Biochemist: The target is a PPC domain-containing protein from Spirochaetota, possibly just one domain of it: MSSTSRRRLNESSRRRSASNCSGSKRSRDHRKRVMGQTDMELFSGGTIKDIHIIQLARHELLLESIVSAIGDLKLSHAVVLGAVGSLRKLVYHQPVEEVGSVVREADCTIDEPMEILSLSGTVMNSVPHFHIVVSGANRLYGGHVKMGTEVLSIAEITVASLENLPLERRMGPYNQRKLFPYTSMA

The starting minibinder is: MAIDLDEDSARTNEFMKRTEAKMEAAMEAGDAEEFRRLALIQYGLKYGDIDKRQAIMRELEEAL

The predicted pose of the binder on its target:
């Protein structure tokens, strides 16, 4: 795998020109036009349904076990409220460089006893997307937690299931892992 | 060039849709082992790097 990650991404997706709207004149609505917003997208809705605590035993694999629990509970959408516990192995990645529009990431594996200090993220369409922070012997580690992360003695993960949140996470332009409205592709 | 990444994204989304439908079916059938297998595939499609996603997609094509 001799990959040079030197890729230039062209921003080819362009919002349609302003003249597209039915003959709309220039707008001088001073406070509504930008509101300091550029490419931000706001998604609202969703109702917390149930709280689930997933307790993992010694040497269980963190994400793989959570995936199994998601299946057993038939969860589609959820948010992590937190986690406590200990790990013997952490597999994660974190951003290390930005080249043009592309963010490069590095995979890391830590093999030592660690305490879970935080777990955050969401479950969208039954797939977890979690970030973790752990305390090792002499430093903290953290990033996008990956498969292979393993419990030392016990872990407790608390999630809240969500209803009426019509969002999906999929690849957008430029390999972005974005949220989209469930049925909208615009 | 940049076009390769956009084509990879579109193709990955297609496989993610197919995998999601199978995950839903396994979940409804109570097939926990199949659900887990598919969910790990889906995780790799959604969060793996380009080499990982390409490898998964090749395997899925060979099975289909």
């Amino acid at each position: 795998m001799s990959s040079t990650s030197r890729r230039r991404l062209n921003e080819s997706s362009r919002r349609r020109s302003a003249s597209n709207c039915s003959g709309s004149k220039r707008s001088r609505d001073h406070r509504k036009r930008v509101m300091g917003q550029t490419d931000m997208e706001l998604f609202s809705g969703g109702t917390i349904k149930d709280i689930h605590i997933i307790q993992l035993a010694r040497h269980e694999l963190l994400l793989e076990s959570i995936v199994s629990a998601i299946g057993d509970l038939k969860l589609s959408h959820a948010v992590v409220l937190g986690a406590v516990g200990s790990l013997r192995k952490l597999v994660y990645h974190q951003p290390v460089e930005e080249v043009g529009s592309v963010v490069r990431e590095a995979d890391c594996t830590i093999d030592e006893p660690m305490e879970i200090l935080s777990l955050s993220g969401t479950v969208m369409n039954s797939v977890p997307h979690f970030h973790i922070v752990v305390s090792g012997a002499n430093r903290l580690y953290g990033g996008h937690v990956k498969m292979g992360t393993e419990v030392l003695s016990i872990a407790e993960i608390t999630v809240a299931s969500l209803e009426n949140l019509p969002l999906e996470r999929r690849m957008g332009p430029y390999n972005q892992r974005k949220l989209f409205p469930y049925t909208s592709m615009a | 060039m940049a076009i390769d990444l956009d084509e990879d994204s579109a193709r990955t989304n297609e496989f993610m849709k197919r995998t999601e439908a199978k995950m839903e079916a396994a979940m409804e059938a109570g097939d926990a082992e199949e659900f887990r297998r598919l969910a790990l595939i889906q995780y790799g499609l959604k969060y793996g790097d380009i080499d990982k996603r390409q490898a998964i997609m090749r395997e899925l094509e060979e099975a289909l």

Structural biologist: All the structures and binding effects we discuss are computed predictions, not measurements.

Biochemist: What happens when the binder's Phe35 changes to Tyr and Gln42 to Leu?

Structural biologist: Predicted binding is weaker. In the parent, both sit on helix 2, Phe35 against the target's Val67, Ile70, Gly71 and Ser126, and Gln42 against its Val127. A hydroxyl may suit that largely nonpolar patch poorly, but the mutant cannot be placed reliably and neither change is isolated.

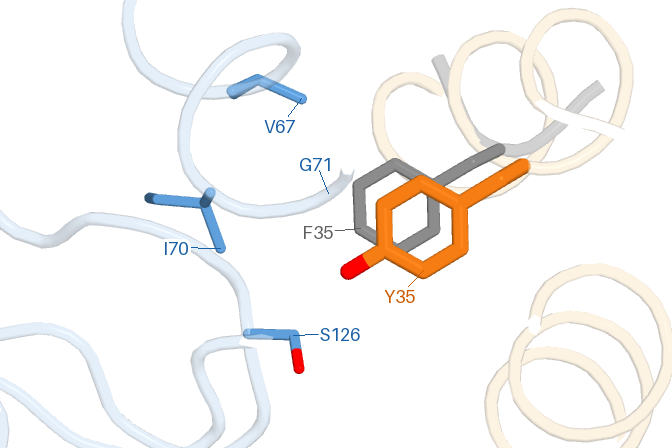
Phe35 to Tyr near the target's Val67, Ile70, Gly71 and Ser126, with the old side chain gray, the new orange and target residues blue. Only one of the repeated predictions is pictured each time, with dashes for its possible hydrogen bonds; the discussion ignores those that don't recur across predictions.

Biochemist: And Ser9 to Trp with Arg53 to Leu?

Structural biologist: That pair is predicted to be strongly deleterious. Ser9, on helix 1, hydrogen bonds to the target's Gly172 backbone and Asn175, and Arg53, on helix 3, also bonds to Asn175. The replacements probably cannot reproduce those bonds, though the mutant's position is too uncertain to tell.

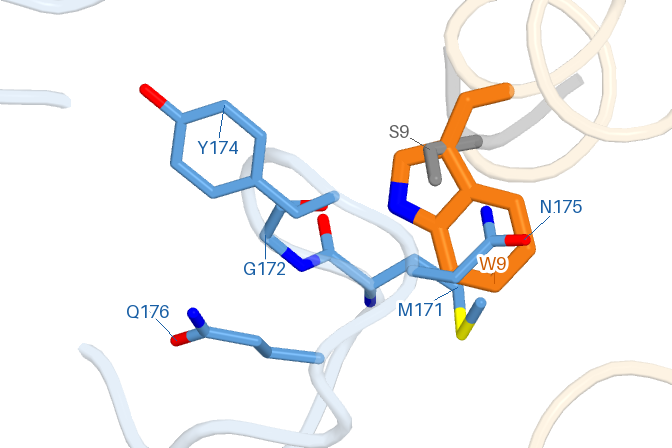
Ser9 to Trp, overlaid on the parent's pose, near the target's Gly172 and Asn175.

Biochemist: What about Glu20 to Gln and Met27 to Arg?

Structural biologist: Predicted binding is stronger, so this mutant becomes the parent. Both are on helix 1. Glu20 lies against the target's Asn125, close to its negative Glu168. Gln sheds that charge and adds a hydrogen bond to the Asn125 backbone. Arg27 keeps methionine's contact with the target's Lys74 and adds hydrogen bonds to its Leu75 backbone and Ser126. Either change could explain the gain, which comes despite some lost contacts with the target's Gly172 and Asn175.

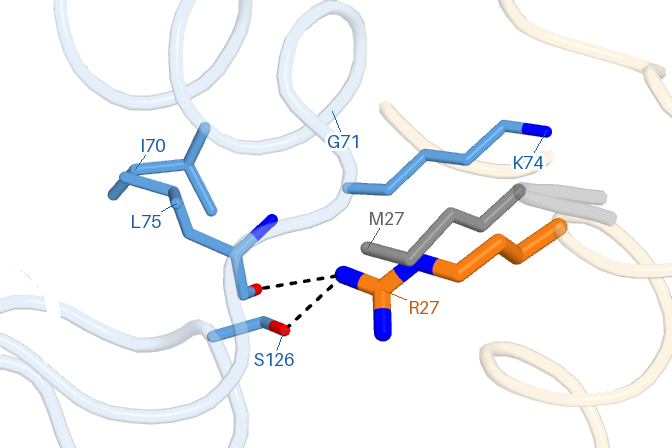
Met27 to Arg near the target's Lys74, Leu75 and Ser126.

Biochemist: How does Arg53 to Tyr fare?

Structural biologist: Predicted binding is much weaker. Arg53 now rests on the target's Met171, near its Arg177. Removing a positive charge there sounds helpful, but the mutant has no dependable binding position, so contacts cannot explain the loss.

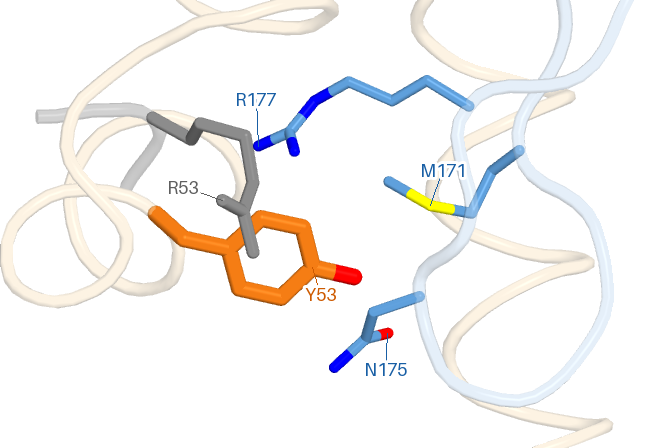
Arg53 to Tyr near the target's Met171, Asn175 and Arg177.

Biochemist: And Leu5 to Val?

Structural biologist: It is predicted to be neutral, and Leu stays. Early in helix 1, Leu5 only grazes the target's Val102 and Asn175. Val settles against Asn175, but this contact seems to matter little.

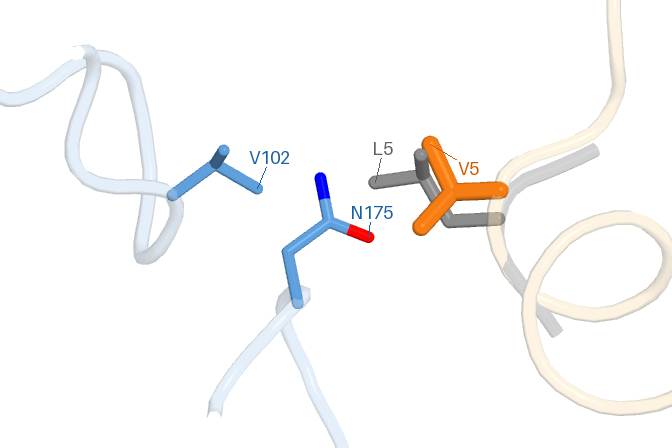
Leu5 to Val near the target's Val102 and Asn175.

Biochemist: What do Met16 to Leu and Leu40 to Glu do?

Structural biologist: Together they are predicted to be deleterious. Met16, on helix 1, lies across the target's Arg170 and Met171, while Leu reaches only Arg170. On helix 2, Leu40 meets the target's Met147, whereas Glu merely brushes that residue and the like-charged Glu64. Both changes give up packing, so either may be responsible.

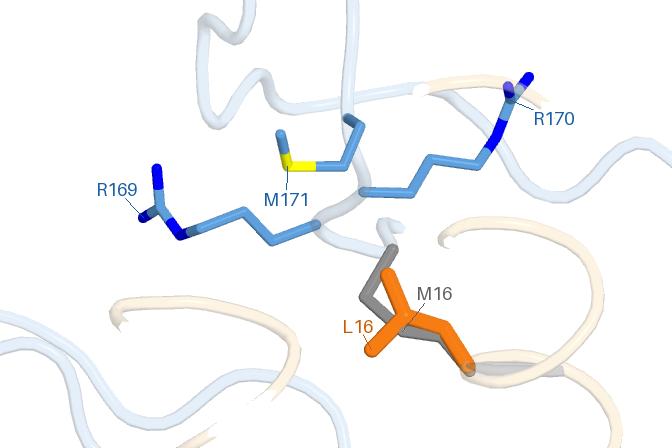
Met16 to Leu near the target's Arg170 and Met171.

Biochemist: What about Arg53 to Ser?

Structural biologist: Predicted binding is weaker. Ser loses the contact with the target's Met171 and hardly reaches its Arg177. Since Tyr also fares poorly, I infer that arginine's long, flexible side chain offers something worth the nearby positive charge.

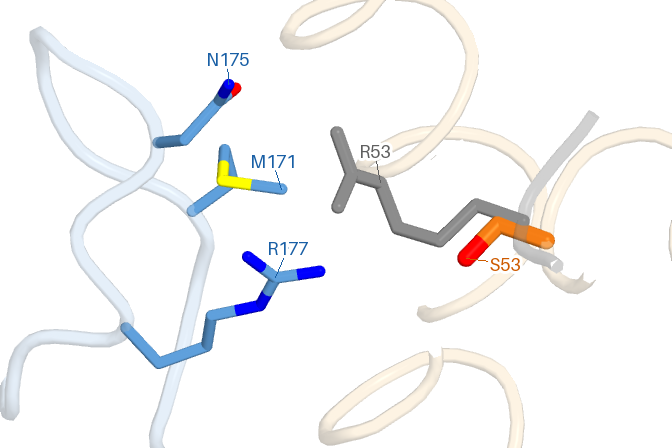
Arg53 to Ser near the target's Met171, Asn175 and Arg177.

Biochemist: And Glu24 to Asn with Tyr47 to Phe?

Structural biologist: This combination is predicted to be beneficial and becomes the parent. Neither residue at position 24, on helix 1, makes lasting contact with the target. Tyr47, on helix 2, sits against the target's His129, His144, Arg169 and Arg177, hydrogen bonding to Arg169. Phe loses that bond and the Arg177 contact but keeps the rest, suggesting that the ring matters more than the hydroxyl. Elsewhere, the binder's Met23 gains contact with the target's Ser126 and Val127. I cannot divide the credit between the changes.

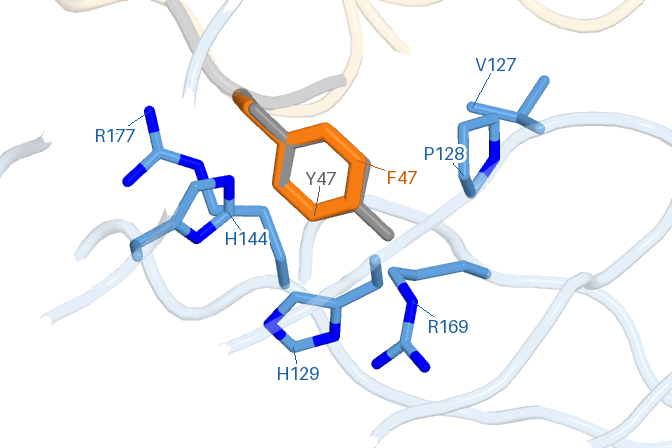
Tyr47 to Phe near the target's His129, His144, Arg169 and Arg177.

Biochemist: What happens with Met16 to Ala and Gln20 to Glu?

Structural biologist: Predicted binding is weaker. Ala is too short to reach the target's Arg170 and Met171. Glu20 gains a hydrogen bond to the target's Tyr182, but loses the one to its Asn125 backbone and returns a negative charge beside its Glu168. Either change could be costly.

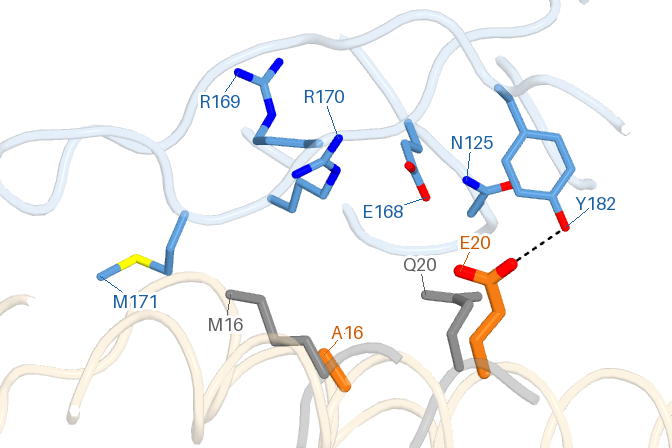
Met16 to Ala and Gln20 to Glu near the target's Asn125, Glu168, Arg170, Met171 and Tyr182.

Biochemist: And Lys46 to Ala?

Structural biologist: Predicted binding is stronger, and Ala is carried forward. Lys46, on helix 2, lies against the target's Val127 and bonds to its Arg169 backbone, while its own backbone bonds to the target's Arg177. Ala only skims these residues. The binder shifts, however, bringing Phe47 onto the target's Arg177 with a backbone hydrogen bond, and Tyr43 onto its Pro128. Removing a positive charge near two arginines may allow a better fit.

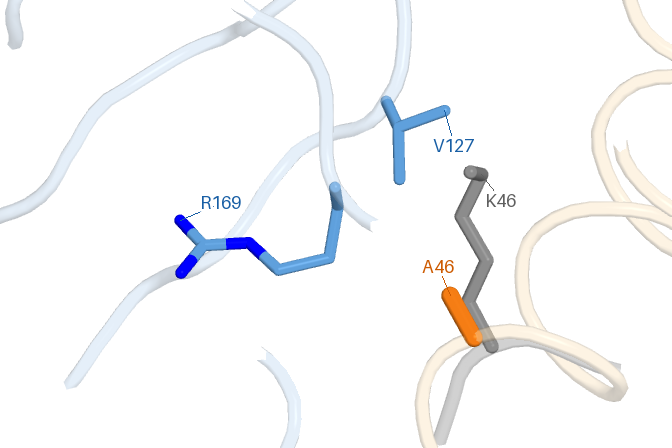
Lys46 to Ala near the target's Val127 and Arg169.

Biochemist: What about Ser9 to Asp and Glu28 to Arg?

Structural biologist: They are predicted to be deleterious together. Ser9 now only grazes the target's Met171 and Gly172, whereas Asp packs against them and hydrogen bonds to its Tyr174 backbone and Asn175. But Arg28, on helix 1, loses the bond from Glu28's backbone to the target's Lys74, and Phe47 loses its bond to the target's Arg177. The gains apparently fail to offset the losses, though neither change is isolated.

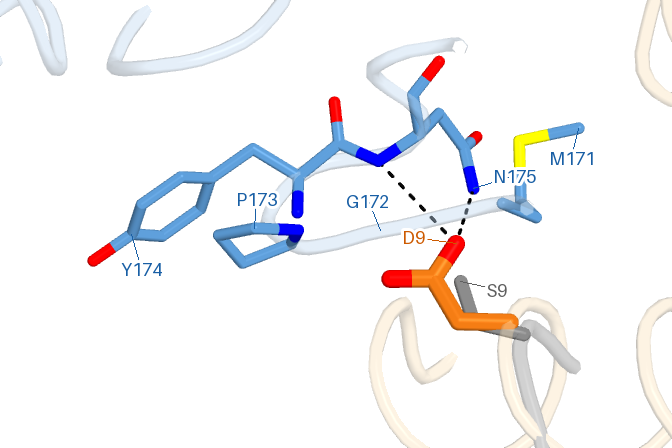
Ser9 to Asp near the target's Met171, Gly172, Tyr174 and Asn175.

Biochemist: How does Leu45 to Asp turn out?

Structural biologist: It is predicted to be severely deleterious. Leu45, on helix 2, makes only glancing contact with the target's Met171. With Asp, the binder repositions: residue 45 meets the target's Lys146, the binder's N-terminus pairs with the target's Arg7 and Leu9, and contacts with its Val67, Ser68 and Lys74 vanish. Leu45 may support the binder's own fold, which a charge could disturb.

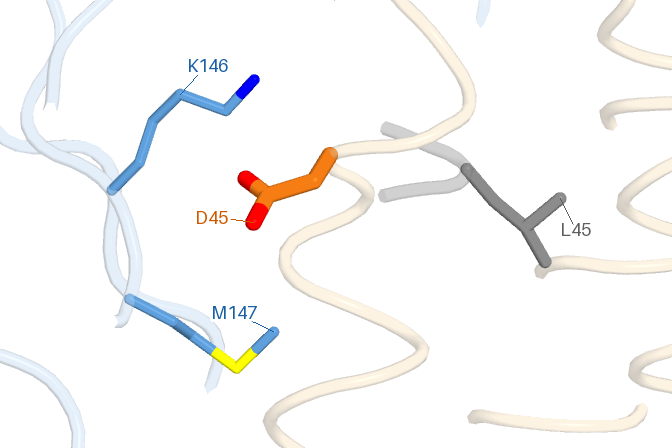
Leu45 to Asp, with the parent overlaid on the mutant's pose, near the target's Lys146 and Met147.

Biochemist: And Leu40 to Phe?

Structural biologist: Predicted binding is essentially unchanged, so Leu remains. Phe keeps the contact with the target's Met147 and extends to its Glu64 and Val67. There seems to be room for a larger hydrophobic residue, but no reward.

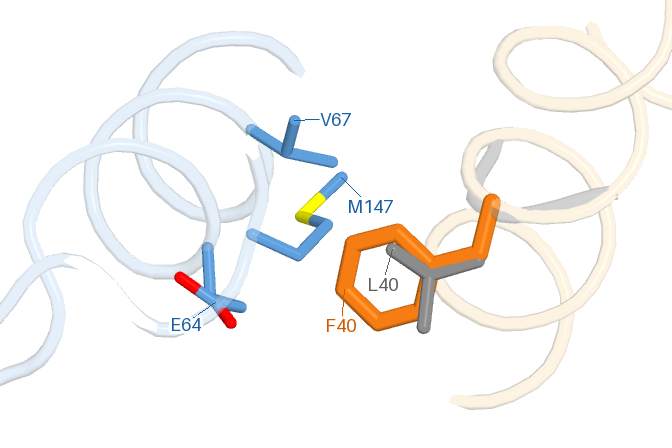
Leu40 to Phe near the target's Glu64, Val67 and Met147.

Biochemist: What about Thr19 to Asn with Ala46 to Ile?

Structural biologist: The pair is predicted to be neutral and is not kept. Position 19, on helix 1, has no lasting target contact either way. Ile46 packs against the target's Val127, Arg169 and Arg177, and the backbone bond to Arg177 moves from Phe47 to Ile46. Bulk seems tolerable here, which fits charge being lysine's drawback.

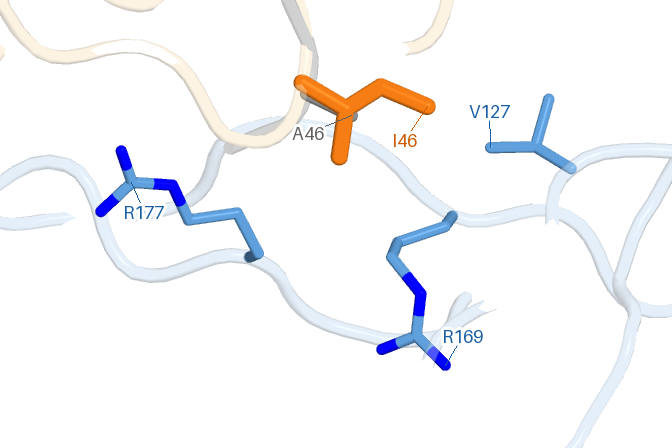
Ala46 to Ile near the target's Val127, Arg169 and Arg177.

Biochemist: And Asn13 to Asp?

Structural biologist: Predicted binding stays about the same, and so does the parent. Asn13, on helix 1, lies against the target's Arg170 and Met171 and bonds to the Met171 backbone. Asp keeps all that and adds a salt bridge to Arg170. Lost contacts with the target's Lys74, Val67 and Arg177 may cancel the gain.

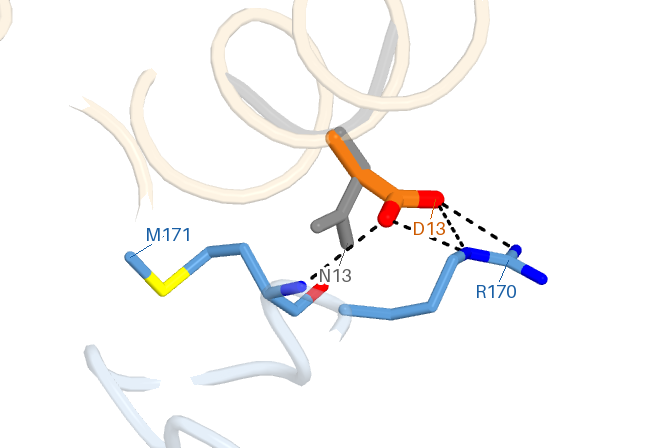
Asn13 to Asp, with the parent overlaid on the mutant's pose, near the target's Arg170 and Met171.

Biochemist: What does Ser9 to Ala do?

Structural biologist: This is predicted to be neutral, and Ser stays. Both residues just brush the target's Met171 and Gly172, so the hydroxyl appears dispensable in this parent.

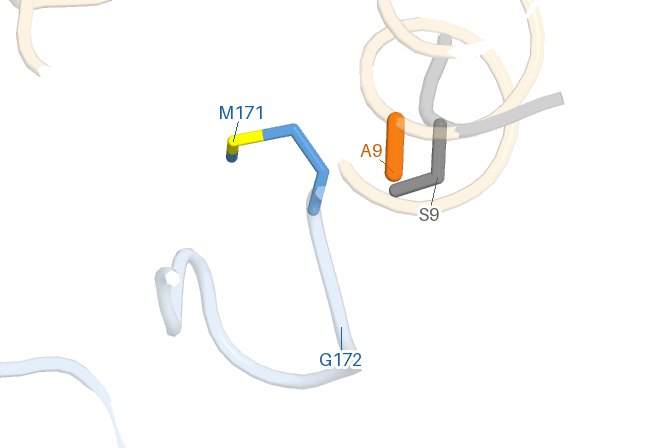
Ser9 to Ala near the target's Met171 and Gly172.

Biochemist: And Asn13 to Asp with Met23 to Ile?

Structural biologist: Predicted binding is weaker. Asp13 again forms its salt bridge with the target's Arg170. On helix 1, Met23 rests on the target's Ser126, which the shorter, branched Ile scarcely reaches. Because Asp13 alone is neutral, Ile23 is the likely cause.

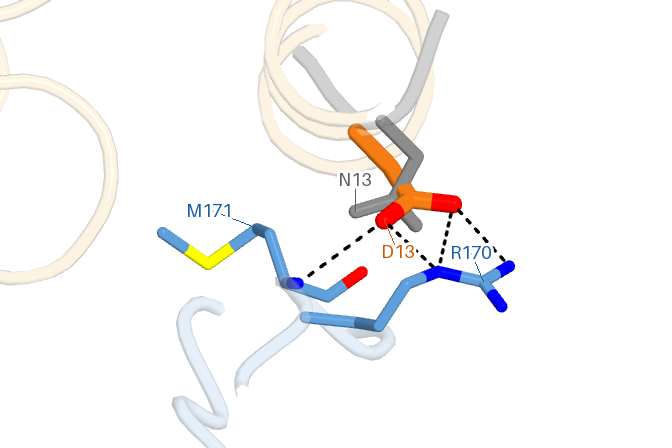
Asn13 to Asp near the target's Arg170 and Met171.

Biochemist: Which design is best overall?

Structural biologist: The one combining Glu20 to Gln, Glu24 to Asn, Met27 to Arg, Lys46 to Ala and Tyr47 to Phe. Its predicted binding is far stronger than the starting design's, and its interface is confidently modelled: MAIDLDEDSARTNEFMKRTQAKMNAAREAGDAEEFRRLALIQYGLAFGDIDKRQAIMRELEEAL

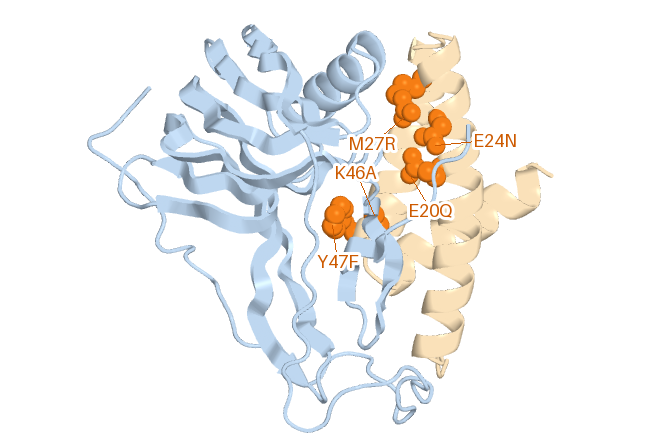
The final complex, with the target pale blue, the binder pale orange and side chains that differ from the start as orange spheres.

Biochemist: So what does this target want from a binder?

Structural biologist: The predictions favor hydrophobic and aromatic residues along helix 2: Phe35 on the target's Val67 and Gly71, Leu or Phe at 40 on its Met147, and Phe47 against its His129, His144, Arg169 and Arg177. Tyr43, never varied, packs on the target's Leu63, Pro128 and Met147 and hydrogen bonds to its His144 and Val145 backbone. Position 46 suits an uncharged residue such as Ala.

On helix 1, they favor Asn or Asp at 13 and a long Met at 16 by the target's Arg170, neutral Gln20 at its Asn125, and Met23 and Arg27 at its Ser126. Helix 3 does best with Arg53 on the target's Met171.

They argue against replacing Arg53, putting Asp at 45 or Lys at 46, and shortening Met23. Shortening Met16 and placing Glu at 20 or 40 also look unfavorable, though that evidence comes only from paired changes.